Student: An asparagine on a strand of TusB, a sulfur relay protein from Gammaproteobacteria, sits amid the site this nanobody faces.

The target is: MLHIISISSGHEVLFERIARGDVLLFIESAVLCLHKNSQAAQAILANNQQFEFHALQADLLARGLTADKIISGINIVDYQGFVTLTLTHKVIKTWS

The starting nanobody is: QVQLQESGGGLVQAGGSLRLSCAASGRTISPYNMGWYRQAPGKEREFVATIDYDGDTDYADSVKGRFTISRDNAKNTVYLQMNSLKPEDTAVYYCAAIFYLSDRSGLRDPAIWAYWGQGTQVTVSS

Predicted starting complex, target first:
Amino acid sequence: MLHIISISSGHEVLFERIARGDVLLFIESAVLCLHKNSQAAQAILANNQQFEFHALQADLLARGLTADKIISGINIVDYQGFVTLTLTHKVIKTWS
Amino acid sequence: QVQLQESGGGLVQAGGSLRLSCAASGRTISPYNMGWYRQAPGKEREFVATIDYDGDTDYADSVKGRFTISRDNAKNTVYLQMNSLKPEDTAVYYCAAIFYLSDRSGLRDPAIWAYWGQGTQVTVSS
Repeated sequence: MLHIISISSGHEVLFERIARGDVLLFIESAVLCLHKNSQAAQAILANNQQFEFHALQADLLARGLTADKIISGINIVDYQGFVTLTLTHKVIKTWS
Repeated sequence: QVQLQESGGGLVQAGGSLRLSCAASGRTISPYNMGWYRQAPGKEREFVATIDYDGDTDYADSVKGRFTISRDNAKNTVYLQMNSLKPEDTAVYYCAAIFYLSDRSGLRDPAIWAYWGQGTQVTVSS
């Protein structure tokens, strides 16, 4: 299942409600949660073995977040990669 | 997520050959770009080779013509064939993976990669 994440908080509750092996794509301002120094990044790191994490490159670049500034274990995808994720997952949920 | 385990390292004489394997689990590697990096003691991790999801390859100049990266998506495994080994090839070799990117120019940057293996030691004696 693909989860499109635009929320900036409540990720721990979200991780309890989704299935192991699910794919999460962070978009818009939610990509700020991936910054190495963010509090939200710790919850994401604690769950990186259960889920696959992606972030939209355009939203990262718009906020000055280069690959070296975000936590490890994040797949950076462009818009073509985003389309590929939506085409390869039958069930998609948006969290806004 | 993708979990990566390298194998095939060891001690070899200069001029010899080794084949490294990177077995992936958790997901199929078919939509992933894959790479090999190496790190010698006291040095930064350096790019060795990449193979993208389409099978296109790139090599560091220091290994071009001697090393060959390949992938077998059916076995969920990536290989590095290392021929004509030199003492300067001595390092820990790491497998890395990242999901599909349309612009692959950044694959030489170690910061881009989402997943890393634990590494396998290669030692080339003179």

How should I read the comparisons?

Tutor: Every structure is modelled, and each effect reflects a computed assessment of the interface, not a measurement. Numbering is sequential along each chain. Substitutions are always in the binder, and the residues they touch belong to the target.

Student: The first step is Y32F with Y115F. Tyr32 in CDR1 hydrogen-bonds to target Glu52, while Tyr115 in CDR3 bonds to and rests against that asparagine, Asn75. What happens?

Tutor: The design is predicted to bind far worse, with no reliable pose. Phenylalanine keeps each ring but lacks the hydroxyl, suggesting that at least one of those hydrogen bonds matters.

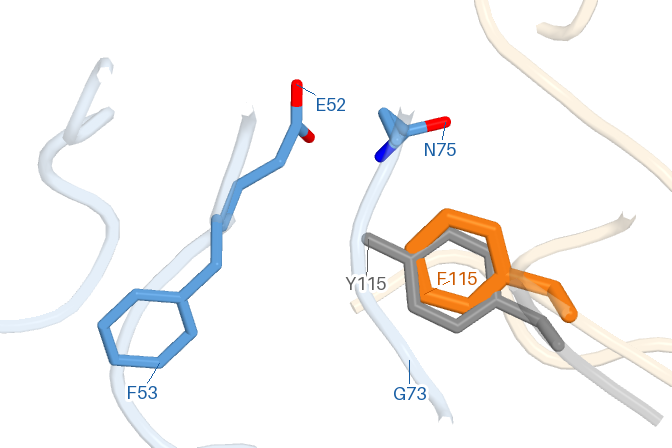
Y115F, with the old side chain gray, the new one orange, and target Glu52, Phe53, Gly73 and Asn75 blue. These views use one predicted model apiece and draw its polar contacts as dashes; the discussion ignores those that don't recur across predictions.

Student: What about L101V, where the CDR3 leucine lies against target Val77?

Tutor: It is computed to be unfavorable. Valine only grazes Ile76 and Asp78, and binder Ala114 loses its backbone bond to Gly73. The shorter side chain probably cannot reach far enough.

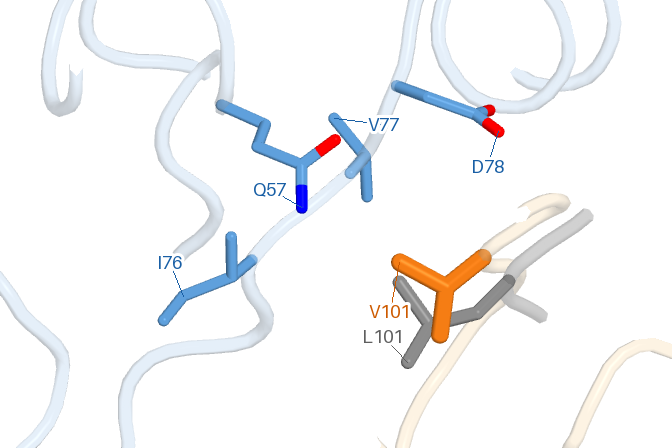
L101V beside target Ile76, Val77 and Asp78.

Student: And L101P at that leucine, with R27Y? Arg27 in CDR1 forms a salt bridge with Glu52 and bonds to the Gly21 backbone.

Tutor: Predicted binding is far worse, and the complex is uncertain. Either the lost charge or proline's constraint on the loop could be responsible. The starting design remains the running best.

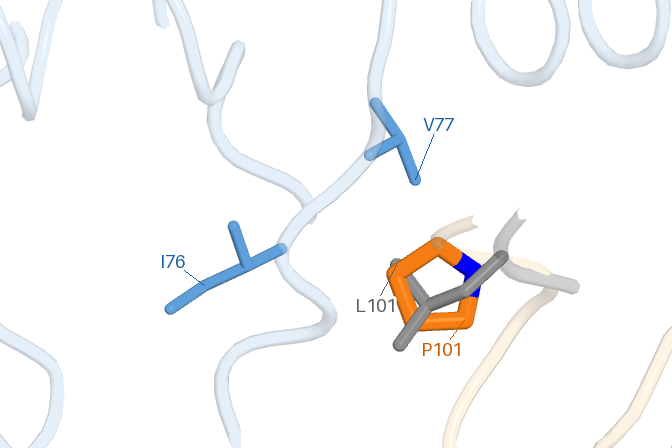
L101P near target Ile76 and Val77.

Student: Next come F99W and Y100L in CDR3. Phe99 touches His54, Asn75, Val77 and Leu85; Tyr100 touches Gly81 and hydrogen-bonds to Gln80.

Tutor: This pair is predicted to bind better and becomes the running best. Trp99 keeps a backbone bond to Asn75, reaches Thr84 and adds a hydrogen bond to the Gly81 backbone, presumably through its ring NH. Leu100 covers Gln80, Gly81 and Thr84. Elsewhere, binder Tyr53 bonds to Gln80 and binder Ile98 meets Asn75. A closer fit to the target helix seems likely, though this step cannot divide the credit.

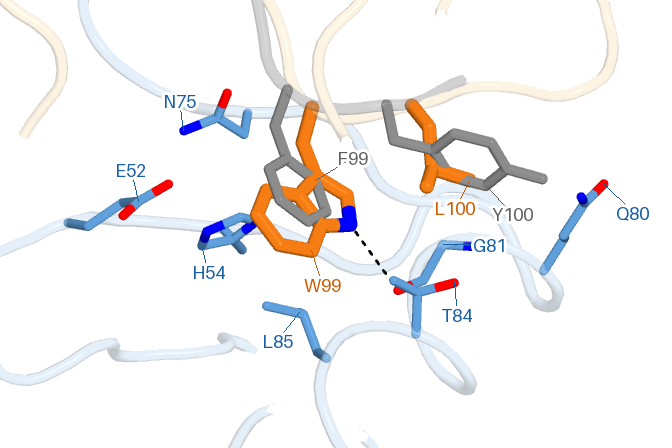
F99W and Y100L among target His54, Asn75, Gln80, Gly81, Thr84 and Leu85.

Student: Suppose W99Y replaces that tryptophan, together with L101T? Leu101 now contacts Ile76, Val77 and Asp78.

Tutor: That is computed to be unfavorable. Tyr99 lacks the Gly81 bond and Thr101 merely brushes Asp78. Binder Ile112 gains contact with Ala67, but Ile98 leaves Asn75. The missing bond and thinner packing may both contribute.

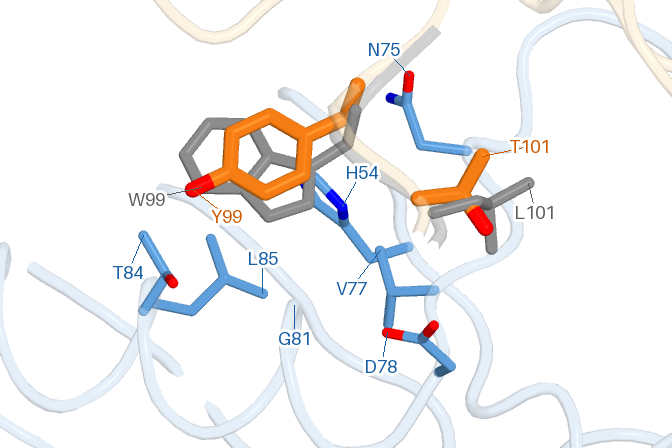
W99Y and L101T with target His54, Asn75, Val77, Asp78 and Gly81.

Student: How do Y32V and Y115P fare, replacing the tyrosines bonded to Glu52 and Asn75?

Tutor: The variant is predicted to bind far worse and has no dependable placement. Both rings and hydroxyls disappear, and proline may also distort the end of CDR3.

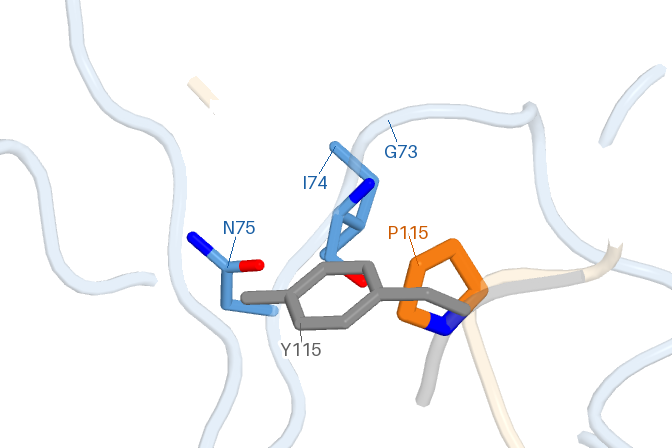
Y115P near target Gly73, Ile74 and Asn75, with the old binder laid onto the new pose.

Student: What of L100S with Y115S? Leu100 lies on the helix around Gly81, and Tyr115 against Asn75.

Tutor: They are computed to be strongly unfavorable, leaving the pose unresolved. Serine is probably too short and polar to replace one or both larger side chains.

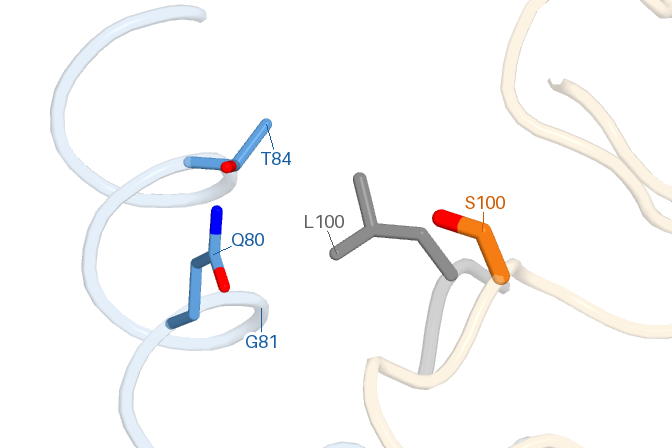
L100S beside target Gln80, Gly81 and Thr84.

Student: Then I98A and L101S? Ile98 touches Asn75, and Leu101 spans Ile76 to Asp78.

Tutor: This design is predicted to bind far worse. Ala98 hardly reaches Asn75, and Ser101 only skims Asp78. Binder Tyr53 and Trp99 lose their bonds to Gln80 and Gly81, and Leu100 leaves Gln80, so the larger hydrophobic residues may help position their neighbours.

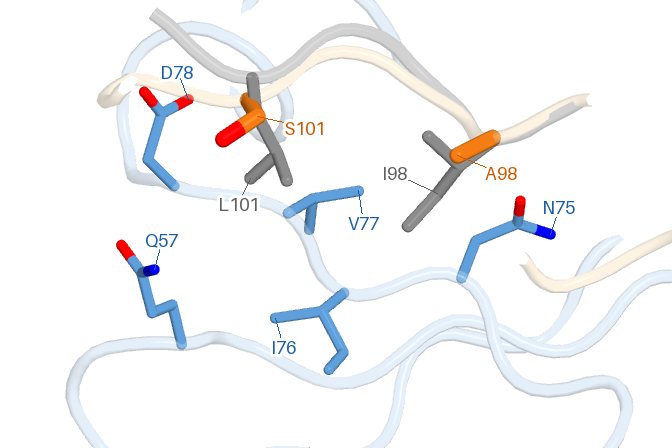
I98A and L101S along target Asn75, Ile76, Val77 and Asp78.

Student: P31N changes a CDR1 proline with no steady target contact. What follows?

Tutor: It is computed to be favorable and joins the running best. Asn31 rests against Thr84. That contact may help, as may a less constrained loop.

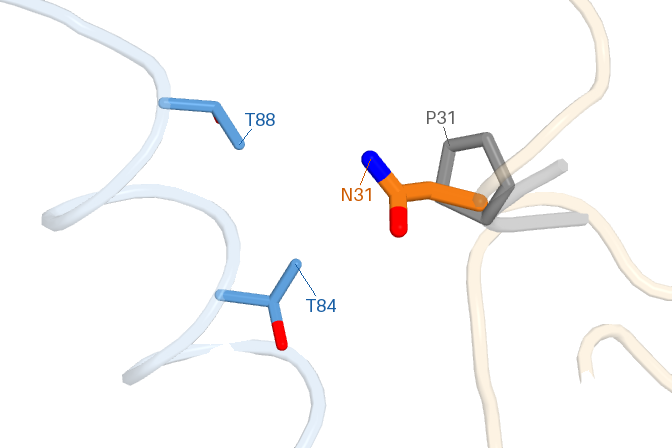
P31N near target Thr84 and Thr88.

Student: Now N33D with S102G. Asn33 has no stable partner, while Ser102 touches Gln80 and bonds to Asp78 through both backbone and side chain.

Tutor: The design is predicted to bind better, so both are carried forward. Asp33 still has no stable partner, and Gly102 keeps just the backbone bond. Binder Asp103 gains a backbone bond to Asp78 and Tyr115 a hydrogen bond to Glu52, although Asn31 loosens from Thr84. Glycine may let the loop settle differently, but neither substitution is tested alone.

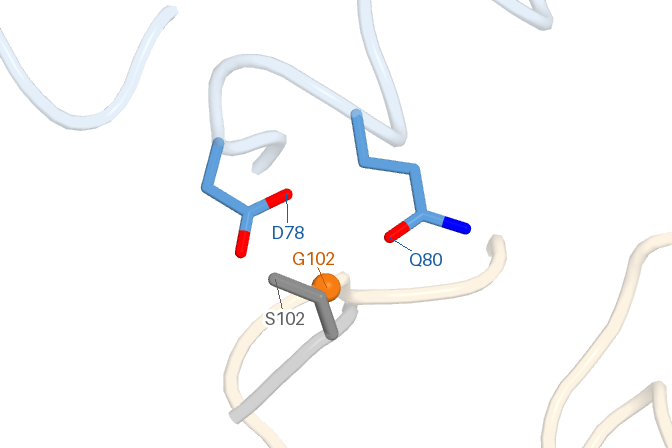
S102G beside target Asp78 and Gln80.

Student: What about Y53R and D103L? Tyr53 in CDR2 bonds to Gln80, and Asp103 has that backbone bond to Asp78.

Tutor: Together they are computed to be highly unfavorable, and no trustworthy pose emerges. Losing the tyrosine's bond or making the binder more positive might explain it.

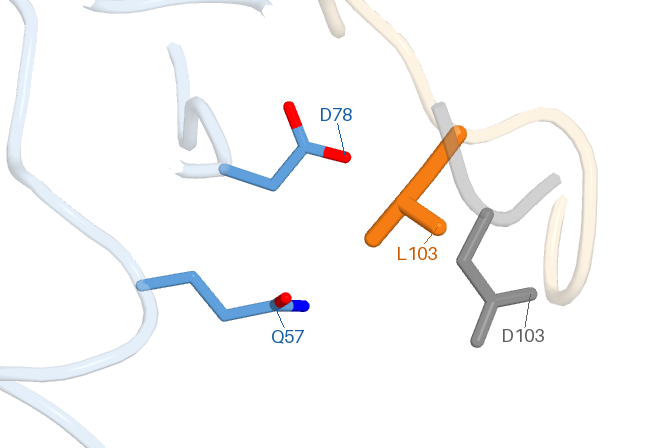
D103L near target Gln57 and Asp78.

Student: And R27Y with N31H? Arg27 still holds Glu52 and Gly21, while Asn31 lightly touches Thr84 and Thr88.

Tutor: Binding is predicted to be far worse, without a settled arrangement. Both steps containing R27Y fare badly, which points toward the salt bridge, though each includes another substitution.

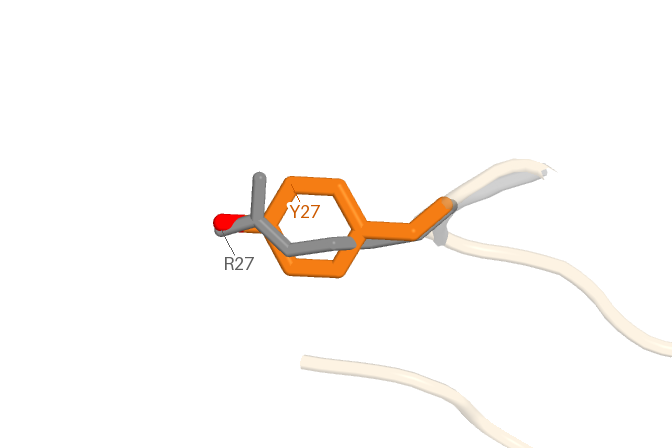
R27Y, with the old binder laid onto the new pose and no target residue close enough to draw.

Student: Does D103K alone matter, given that Asp103 bonds to Asp78 through its backbone?

Tutor: It is computed to be strongly unfavorable. Lys103 has no steady contact. Binder Ala114 gains Gly73, but Tyr53 and Leu100 lose Gln80, and Trp99 loses its Gly81 bond. Charge attraction to target Asp78 would suggest the opposite result, so the binder's aspartate perhaps supports the loop's shape.

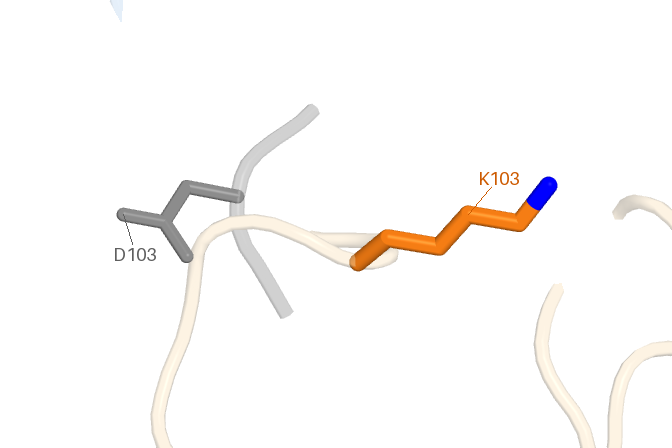
D103K, with the old binder overlaid on the new pose and no target residue within drawing range.

Student: Next are A114M and Y115H. Both old residues touch Asn75, and Tyr115 bonds to it and Glu52.

Tutor: The pair is predicted to bind far worse, with its placement in doubt. Methionine may crowd the strand, or histidine may fail to bridge the tyrosine's partners.

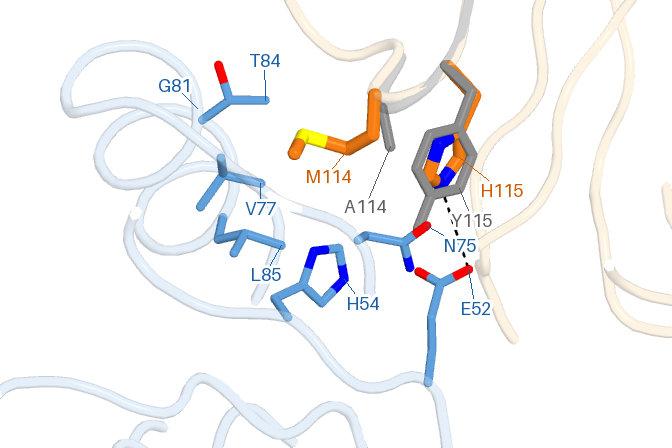
A114M and Y115H near target Glu52, His54 and Asn75, with the old binder laid onto the new pose.

Student: What does L100P do to the leucine covering Gln80, Gly81 and Thr84?

Tutor: On its own it is computed to be very unfavorable, giving no reliable complex. Proline shortens the reach and restricts the backbone beside binder Trp99, and either could disrupt the fit.

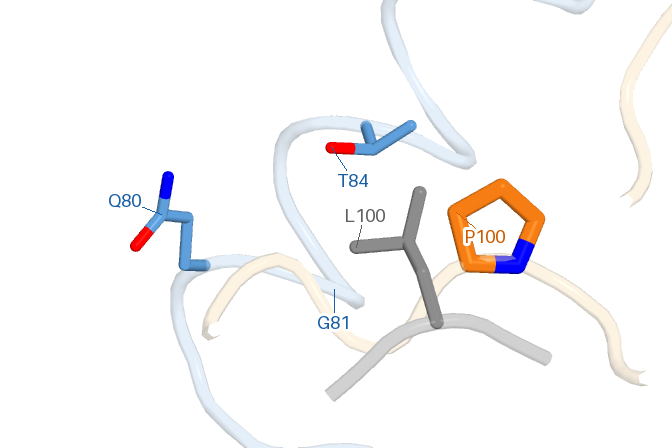
L100P facing target Gln80, Gly81 and Thr84.

Student: And if L100P comes with N31D, at the asparagine grazing Thr84 and Thr88?

Tutor: Again the design is predicted to bind far worse, with an uncertain pose. The proline alone does as much, so this says little about Asp31.

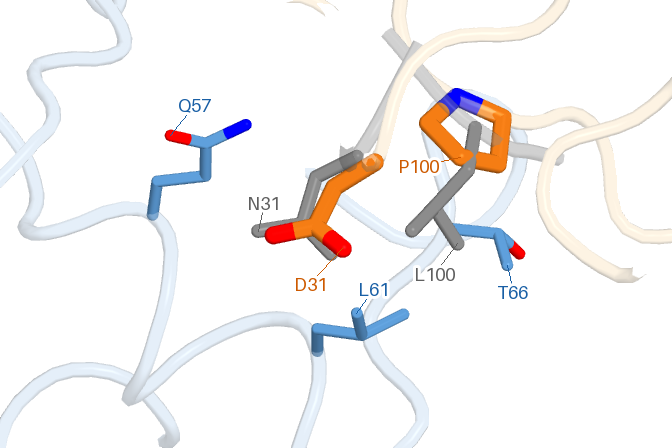
L100P and N31D with target Gln57, Leu61 and Thr66, the old binder overlaid on the new pose.

Student: W99F restores the original residue. Trp99 currently touches His54, Asn75, Val77, Gly81, Thr84 and Leu85, and bonds to the Gly81 backbone.

Tutor: The reversal is computed to be strongly unfavorable. Phenylalanine touches the same residues but cannot donate that hydrogen bond. Binder Leu100 also loses Gln80 and Gly81, and Gly102 its Asp78 bond, while Ala114 gains Gly73. Tryptophan therefore seems to anchor the surrounding loop.

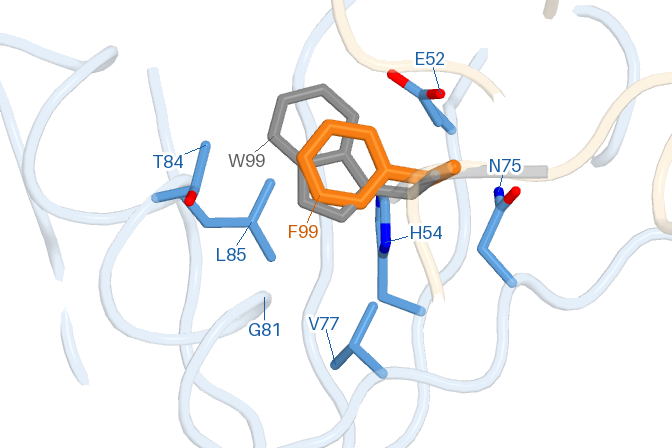
W99F among target His54, Asn75, Val77, Gly81, Thr84 and Leu85.

Student: How about A111Y and A114I? These CDR3 alanines sit against Ala67 and Asn75, respectively.

Tutor: Predicted binding is far worse, and no pose is convincing. At least one position probably lacks room for the added bulk.

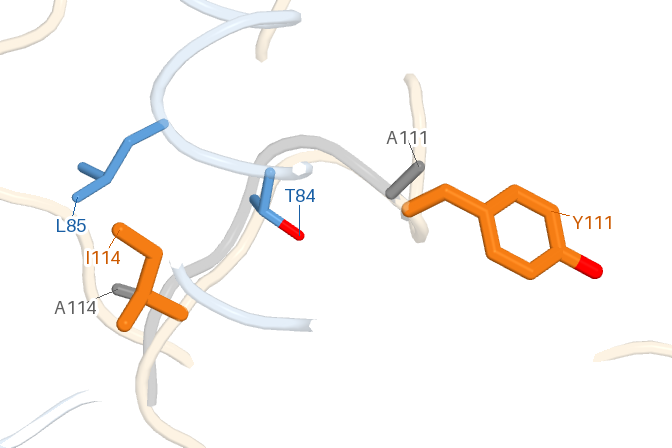
A111Y and A114I with target Thr84 and Leu85, the old binder laid onto the new pose.

Student: Which design is best overall?

Tutor: The one carrying P31N, N33D, F99W, Y100L and S102G. It is predicted to bind far better than the start, with a confidently modelled interface.

Its sequence is: QVQLQESGGGLVQAGGSLRLSCAASGRTISNYDMGWYRQAPGKEREFVATIDYDGDTDYADSVKGRFTISRDNAKNTVYLQMNSLKPEDTAVYYCAAIWLLGDRSGLRDPAIWAYWGQGTQVTVSS

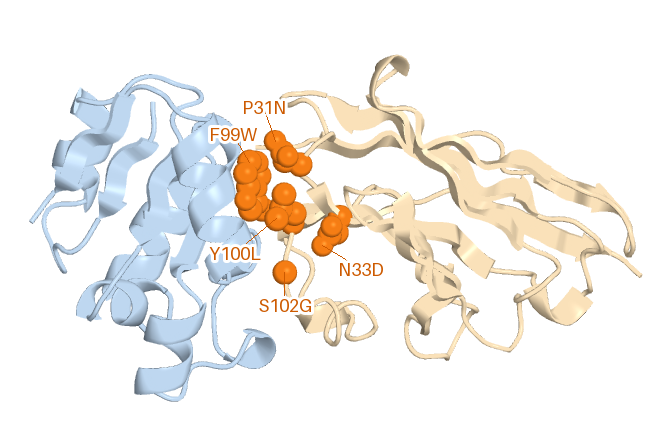
The whole final complex, with the target pale blue, the binder pale orange and side chains that differ from the start as orange spheres.

Student: So what does this target want from a binder?

Tutor: The predictions favor a CDR3 that lies across target Asn75 to Asp78 and the following helix. Single substitutions give the clearest support to binder Trp99, combining bulk with a bond to Gly81, to leucines at 100 and 101 for packing, and to aspartate over lysine at 103. Asparagine is favored over proline at 31, while Gly102 and Asp33 are supported only as a pair.

Less directly, they favor binder Arg27, Tyr32 and Tyr115 as polar partners for target Glu52, Tyr53 for Gln80, and Ile98 with Tyr115 against Asn75. They argue against proline in the contacting parts of CDR3, shrinking its hydrophobic side chains, stripping the hydroxyls from both Tyr32 and Tyr115, and enlarging Ala111 and Ala114 together.